The target is a cyclophilin-like domain-containing protein from Enterobacterales, or possibly one domain of it. Its binding site spans several strands and loops, with a patch of leucine and aromatic side chains bordered by polar and charged ones.

Target sequence: MKYLLTSLLWVCAFASHADTTLRKDNVMKARMIINGQPFEVRIHDNPAAKSFVNMLPLQLEMTELNGNEKFAELPHRLPSSPVRPGTLHAGDLMLYGTQTLVLFYASFDSSYRYTPIGNVVNPGTLPAMGDTDKIEVEFSRQ

Starting minibinder, 66 residues: SNELSEEGLELKFEMLMFNMLDDLAEALEEGGGNLSPEAQEKIADYMRQYAETERRIAEVRRRAAQ

The predicted pose of the binder on its target:
């Protein structure tokens, strides 16, 4: 705990190397169902995203946060590797901390750190969710 | 419901606290121990949101205890 400042200096070095993102289409996909409407989710090629897929199927009650995202606690911790995305986009599926799954349904700038899990294909088709506190979401393998 | 759950408010509280601390540390390091006026306003905004979230958590807990 006393070495937080030392860790911050190393973060700068890692940030320059973390500039490399997944560039190739990953065929790993998941199905997300909200109110009976199916969505396709592209799953990133990283340890957290792979571990997320391995725990499917899941039925989650996701709770509103900030009018632009829903969250739920996962049944197990995932191997996190947080980055600052800078801008979050509707359809982004992220891990906050090690166990909180977050689905974004709006686009906005953020300084918060997340581990990327995936992104919804055709996010413009997501239902309006800002007036609903909780939604039932199913995730399954395709 | 129009109200955030206790769970949602608690997560928001945690995120505000840690993000504020991270941004403050970064701003002090960049400014050689001094905060720019822009950084000062950013921290003040975090503090206002933090206090409001704390009040909302207390209210939700008070209602739940009735």
């Amino acid at each position: 705990m006393k070495y937080l400042l030392t860790s911050l200096l190393w973060v700068c070095a890692f940030a320059s190397h973390a500039d490399t993102t997944l560039r190739k289409d990953n065929v790993m996909k998941a199905r997300m169902i909200i109110n009976g409407q199916p969505f396709e989710v592209r799953i990133h090629d990283n340890p957290a995203a792979k571990s997320f897929v391995n725990m499917l199927p899941l039925q989650l009650e996701m709770t509103e946060l900030n009018g632009n995202e829903k969250f739920a606690e996962l049944p197990h911790r995932l191997p996190s590797s947080p980055v600052r995305p800078g801008t979050l986009h509707a359809g982004d599926l992220m891990l906050y901390g090690t166990q909180t799954l977050v689905l974004f349904y709006a686009s906005f700038d953020s300084s918060y750190r997340y581990t990327p899990i995936g992104n919804v294909v055709n996010p413009g088709t997501l239902p309006a969710m800002g007036d609903t506190d909780k939604i039932e979401v199913e995730f399954s393998r395709q | 419901s129009n109200e955030l759950s206790e769970e949602g408010l608690e997560l928001k509280f945690e995120m505000l606290m840690f993000n504020m601390l991270d941004d403050l540390a970064e701003a002090l390091e960049e400014g050689g121990g001094n905060l720019s006026p822009e950084a000062q306003e950013k921290i003040a905004d975090y503090m206002r949101q933090y206090a409001e979230t704390e009040r909302r958590i207390a209210e939700v807990r008070r209602r739940a205890a009735q």

Every structure and binding change described here comes from a computational model, and none is measured.

The starting binder works mainly through its first helix. Its L11 and M15 rest on a patch formed by target L65, F71, Y96, Y112 and Y114, while its K12 and N19 hydrogen bond to target N66 and S111, respectively. Salt bridges link binder E7 to target K134, binder D22 to target R113, and binder D23 and E26 to target R84. Each step makes one mutation in the binder and is compared with the running best.

The first step is D22L, in the first helix, and predicted affinity rises sharply. The aspartate lies against target R113 and forms a salt bridge with it, whereas leucine keeps only the packing. Arginine has a hydrocarbon stem that may suit a nonpolar neighbor. Other contacts shift too: binder M15 reaches target L65, and binder N19 moves its hydrogen bond from target S111 to Y96. D22L is carried forward.

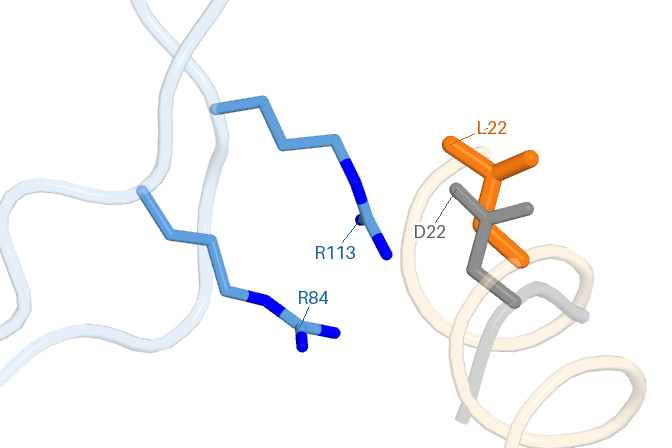
D22L beside target R84 and R113, with the old side chain in gray, the new one in orange and target residues in blue. Dashes in these pictures mark polar contacts in a single prediction; the text goes by what most predictions agree on, which may be fewer bonds.

L4M, in the loop before the first helix, is computed to be favorable. Leucine touches target E64, and the longer, flexible methionine also reaches L65, plausibly extending the nonpolar contact. Binder E7 picks up a hydrogen bond to target T63 as well. The mutation stays.

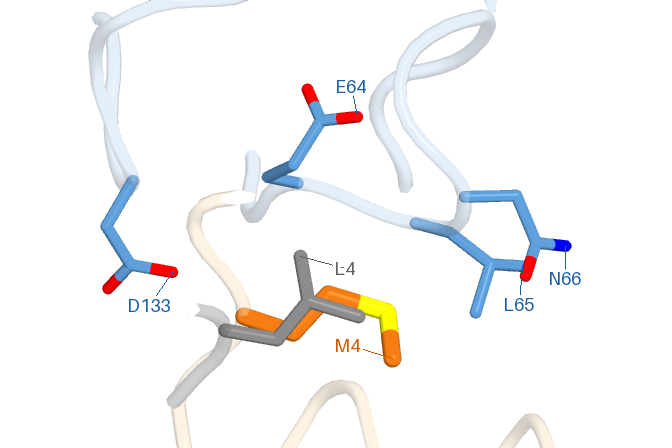
L4M with target E64, L65, N66 and D133.

F18E, in the first helix, is predicted to boost binding. Phenylalanine only grazes target Y96, but glutamate hydrogen bonds to it. A partner for the tyrosine hydroxyl seems more useful here than a poorly engaged ring. F18E joins the running best.

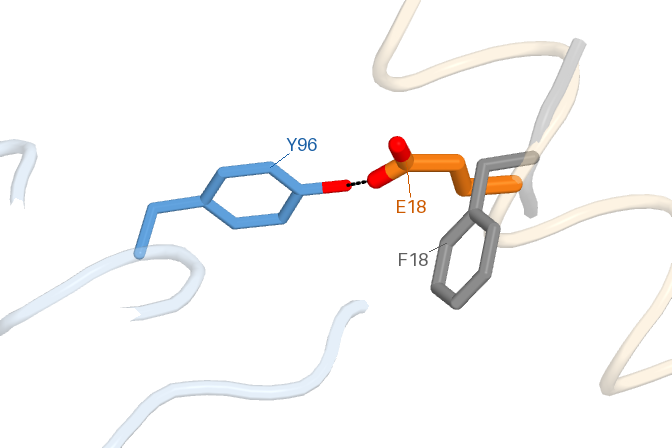
F18E next to target Y96.

K42Q, in the second helix, leaves predicted affinity about the same. Lysine and glutamine each just brush target S111, so there is little contact to alter. K42 is retained.

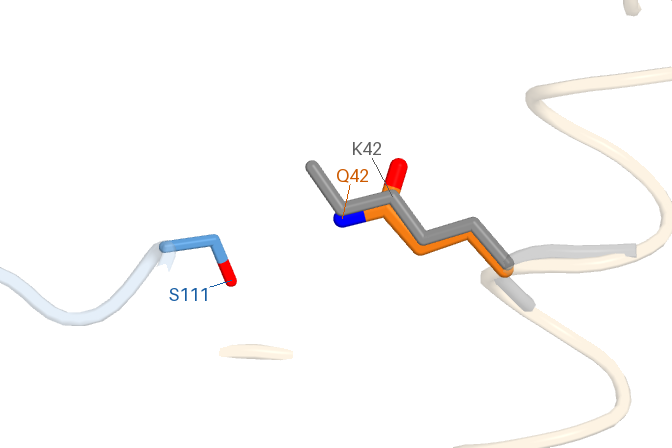
K42Q near target S111.

Back in the first helix, L11Q is computed to be neutral. Glutamine lies against target L65 and F71 as leucine does, suggesting that a similar size is enough even with a polar tip. The running best keeps leucine.

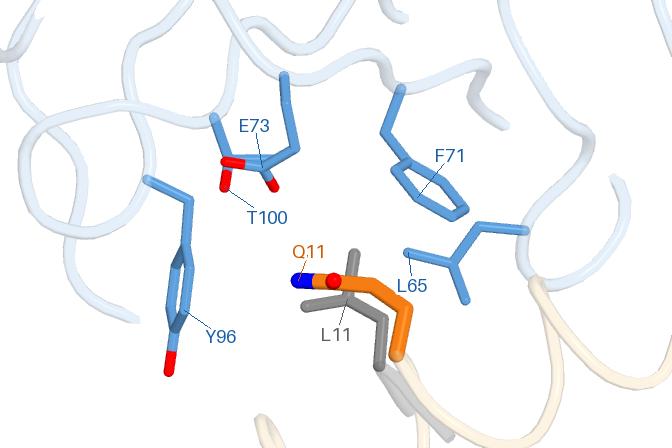
L11Q among target L65, F71, E73, Y96 and T100.

L11P, at the same position, brings a large predicted loss. Leucine sits on target L65 and F71, but with proline the model cannot place the binder reliably. Proline lacks the backbone NH that a helix uses for hydrogen bonding, so it probably distorts the main binding helix. It is dropped.

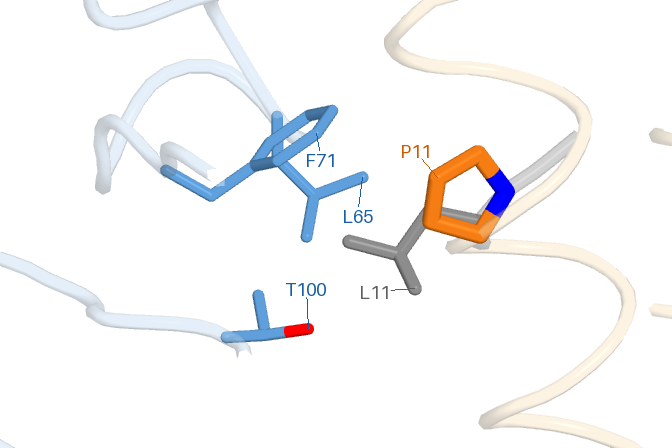
L11P laid onto the earlier pose, with target L65, F71 and T100.

E14K reverses a charge on the first helix, with no appreciable change in predicted binding. Neither side chain makes lasting contact with the target, which likely explains the indifference. E14 remains.

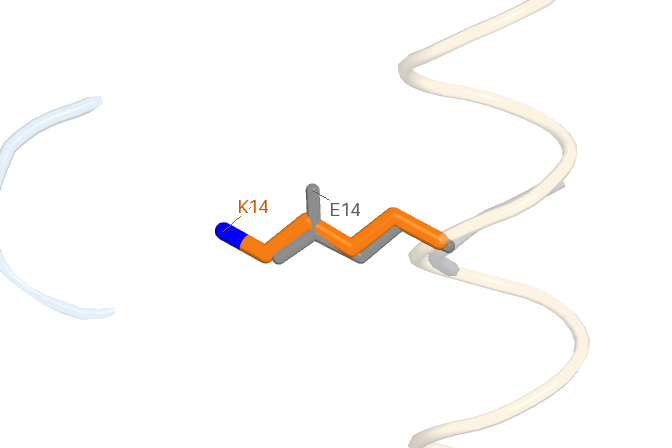
E14K, with no target residue close enough to be drawn.

With K12S, also in the first helix, predicted affinity falls. Serine hydrogen bonds to target N66 just as lysine does, so the local contacts do not explain the drop. Farther away, binder Y46 loses its packing against target Y112, which may contribute. Lysine stays.

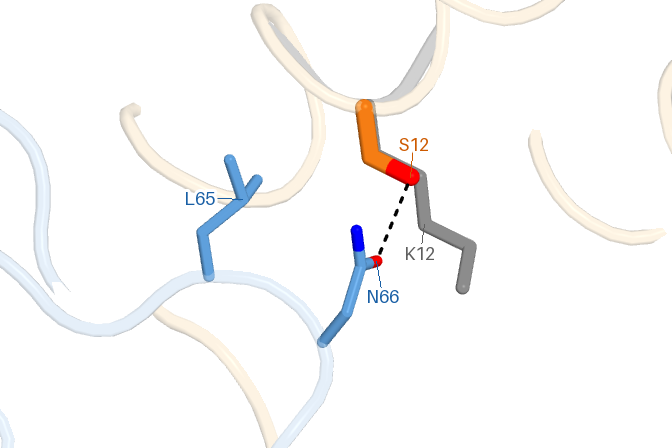
K12S beside target L65 and N66.

L16R makes the design much less likely to bind, by the model. Old and new side chains alike only skim target Y112 from the first helix. Elsewhere, though, binder L11 and M15 come off target L65, and binder S5 loses its hydrogen bond to target D133. A long, charged residue here may disturb how the helix sits. L16 is kept.

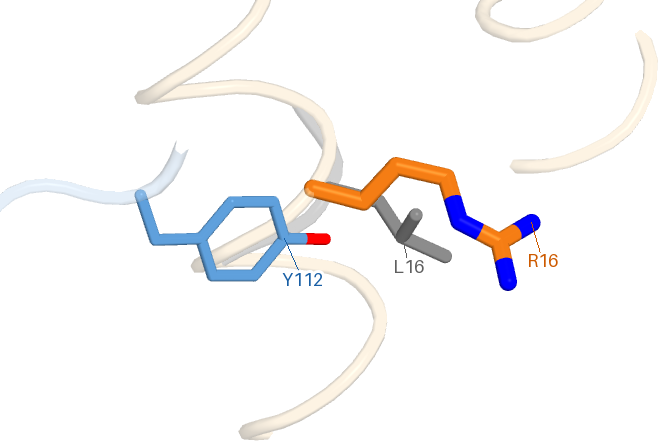
L16R near target Y112.

M15F, in the middle of the binding helix, is computed to be strongly unfavorable. Methionine fits among target L65, Y96, Y112 and Y114. Phenylalanine misses Y114, and binder L11 loses touch with target L65. Both side chains are hydrophobic, so the likely issue is shape: a flexible chain can follow a recess that a rigid ring cannot. Methionine remains.

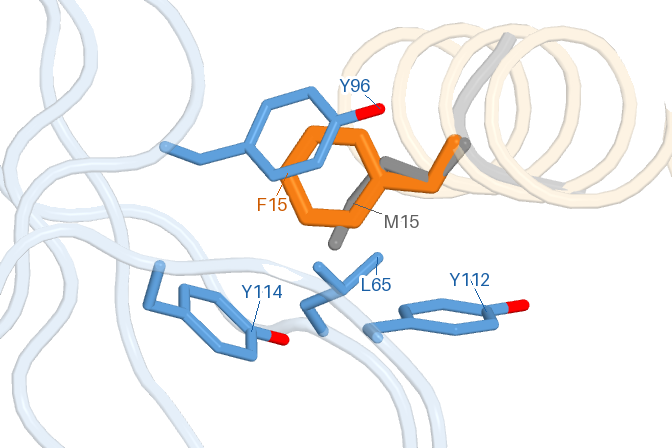
M15F among target L65, Y96, Y112 and Y114.

One helical turn along, N19R is predicted to diminish binding greatly. In the running best, the asparagine rests against target Y112 and hydrogen bonds to Y96 and R113, including the backbone of R113. The arginine variant has no dependable predicted placement. It may be too long for this spot, and it would put positive charge beside target R113. It is set aside.

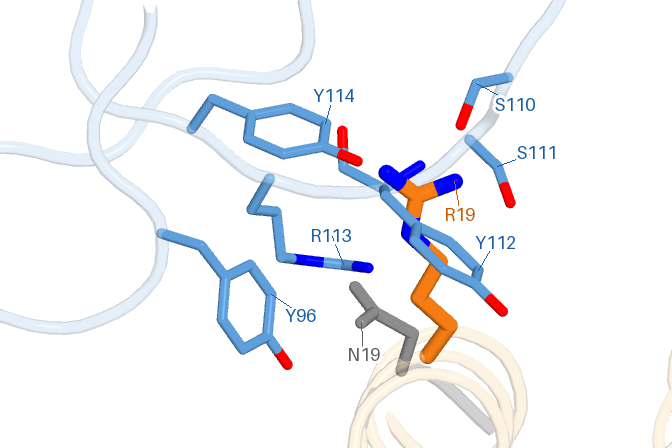
N19R laid onto the earlier pose, with target Y96 and S110 through Y114.

D23E, farther along the helix, leaves predicted affinity essentially level. Aspartate forms salt bridges with target R84 and R113, while the longer glutamate hydrogen bonds to target S111 instead. Binder M15 also loses target Y114, and binder N19 and L22 lose interactions with target R113. These contacts do not explain the even result, though keeping a negative charge near the arginines may help. D23 stays.

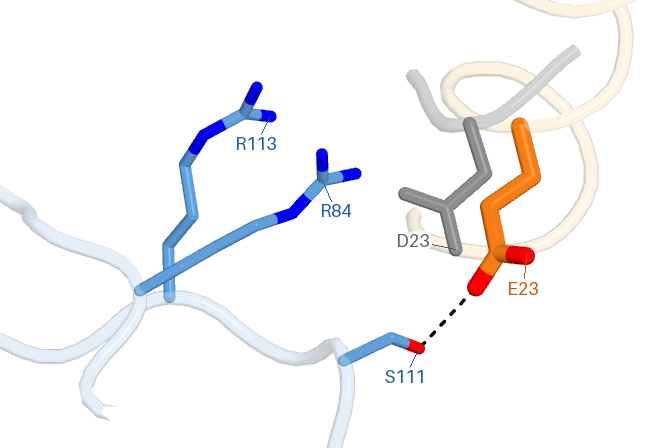
D23E with target R84, S111 and R113.

With D23Q, predicted affinity falls steeply. Neutral glutamine cannot reproduce the salt bridges to target R84 and R113, and the model finds no convincing arrangement for the complex. Since the similarly sized glutamate is tolerated, charge appears to matter more here than exact geometry. The mutation is discarded.

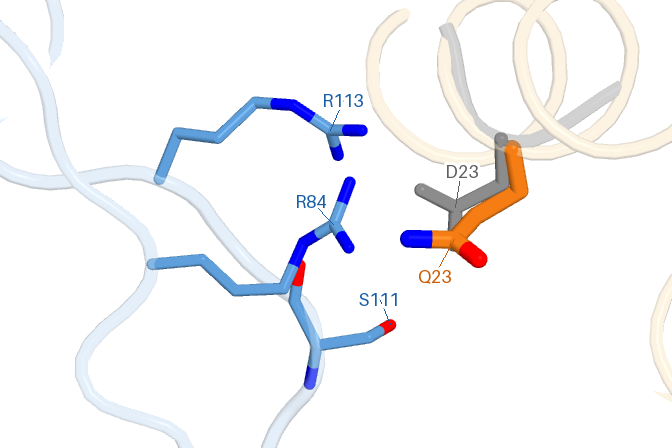
D23Q laid onto the earlier pose, with target R84, S111 and R113.

N19L gives a large predicted loss. Leucine touches target Y96 and Y112 but cannot make asparagine's hydrogen bonds to Y96 and R113, and the binder adopts a different pose. Together with N19R, this suggests the position needs a side chain that is both compact and polar. Asparagine is retained.

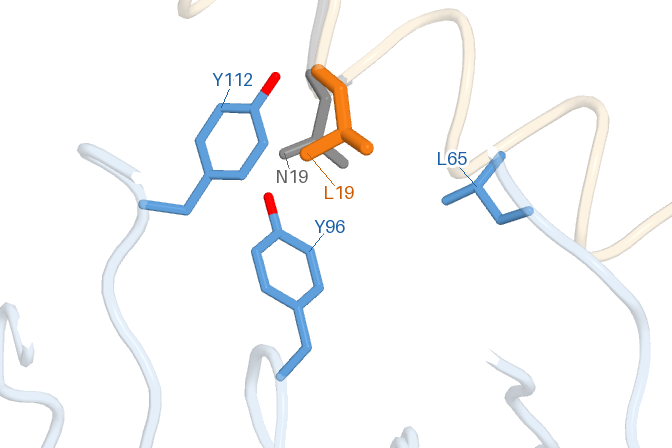
N19L with target L65, Y96 and Y112, the earlier binder laid onto the new pose.

S5Q, in the opening loop, is computed to be unfavorable. Serine hydrogen bonds to target D133, whereas glutamine hardly meets it. The short hydroxyl side chain probably sits at a distance that the longer amide overshoots. S5 stays.

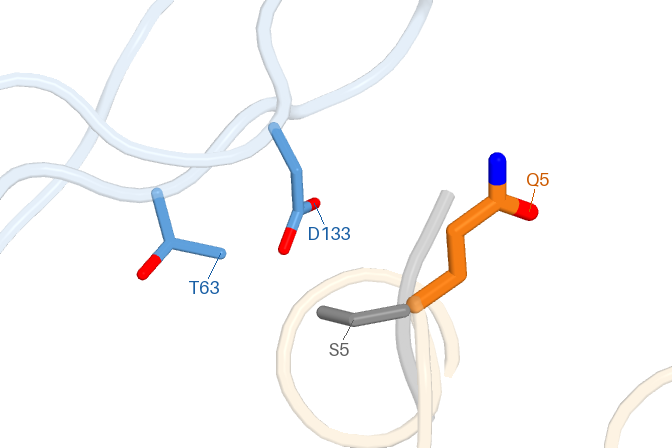
S5Q beside target T63 and D133.

L11Y is predicted to diminish binding. Tyrosine keeps leucine's contact with target F71 but trades L65 for T100. The tolerated glutamine holds on to L65, so the ring may be too bulky to sit in the same place. Leucine is kept.

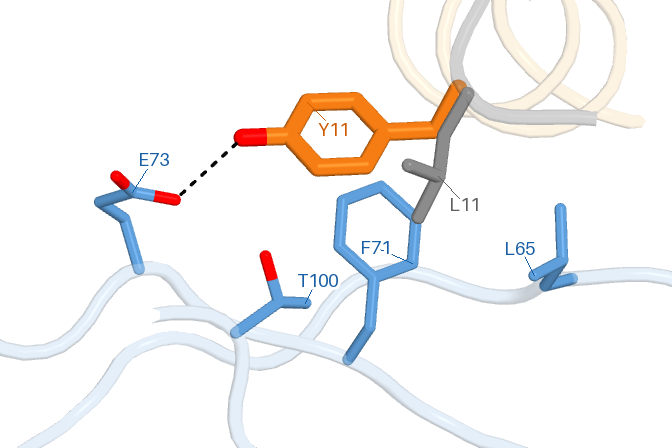
L11Y among target L65, F71, E73 and T100.

E26Q, late in the first helix, makes little predicted difference. Glutamate's salt bridges to target R84 and R113 give way to a hydrogen bond with R84. The charge seems dispensable here, perhaps because binder D23 still supplies one nearby. The running best is unchanged.

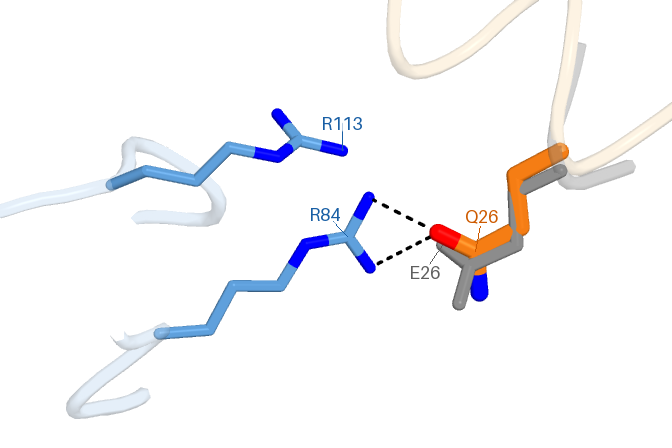
E26Q with target R84 and R113.

The best design overall is L4M+F18E+D22L, a large predicted gain over the start, and the model is confident in its interface.

Its sequence: SNEMSEEGLELKFEMLMENMLLDLAEALEEGGGNLSPEAQEKIADYMRQYAETERRIAEVRRRAAQ

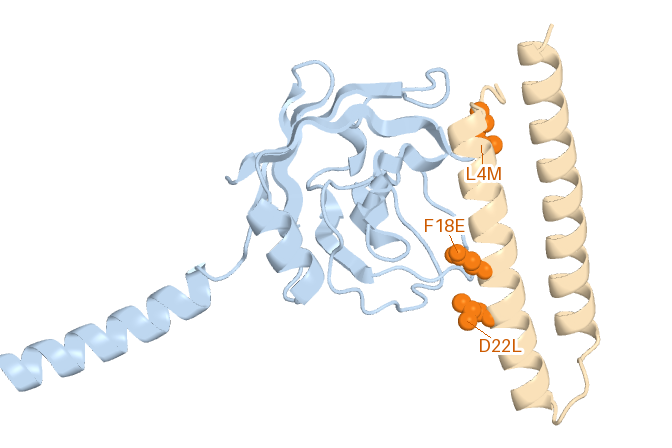
The whole final complex, with the target in pale blue, the binder in pale orange and the side chains of L4M+F18E+D22L as orange spheres.

For this target, the predictions favor an unbroken helix laid across the leucine and aromatic patch. Binder position 15 suits a flexible methionine among target L65, Y96, Y112 and Y114. Position 11 takes a medium-sized side chain, leucine or glutamine, against target L65 and F71. Toward the ends of the interface, methionine at position 4 reaches target L65, and leucine at position 22 is preferred to aspartate against target R113.

Among the binder's polar positions, the model favors asparagine at 19 for hydrogen bonds to target Y96 and R113, glutamate at 18 for target Y96, and a negative charge at 23 near target R84 and R113. It also prefers serine at 5 for target D133 and lysine at 12 beside target N66. Binder positions 14, 26 and 42 tolerate the replacements tried.

The predictions argue against proline at binder position 11, aromatic rings at 11 or 15, arginine at 16, a long or nonpolar side chain at 19, and loss of the charge at 23.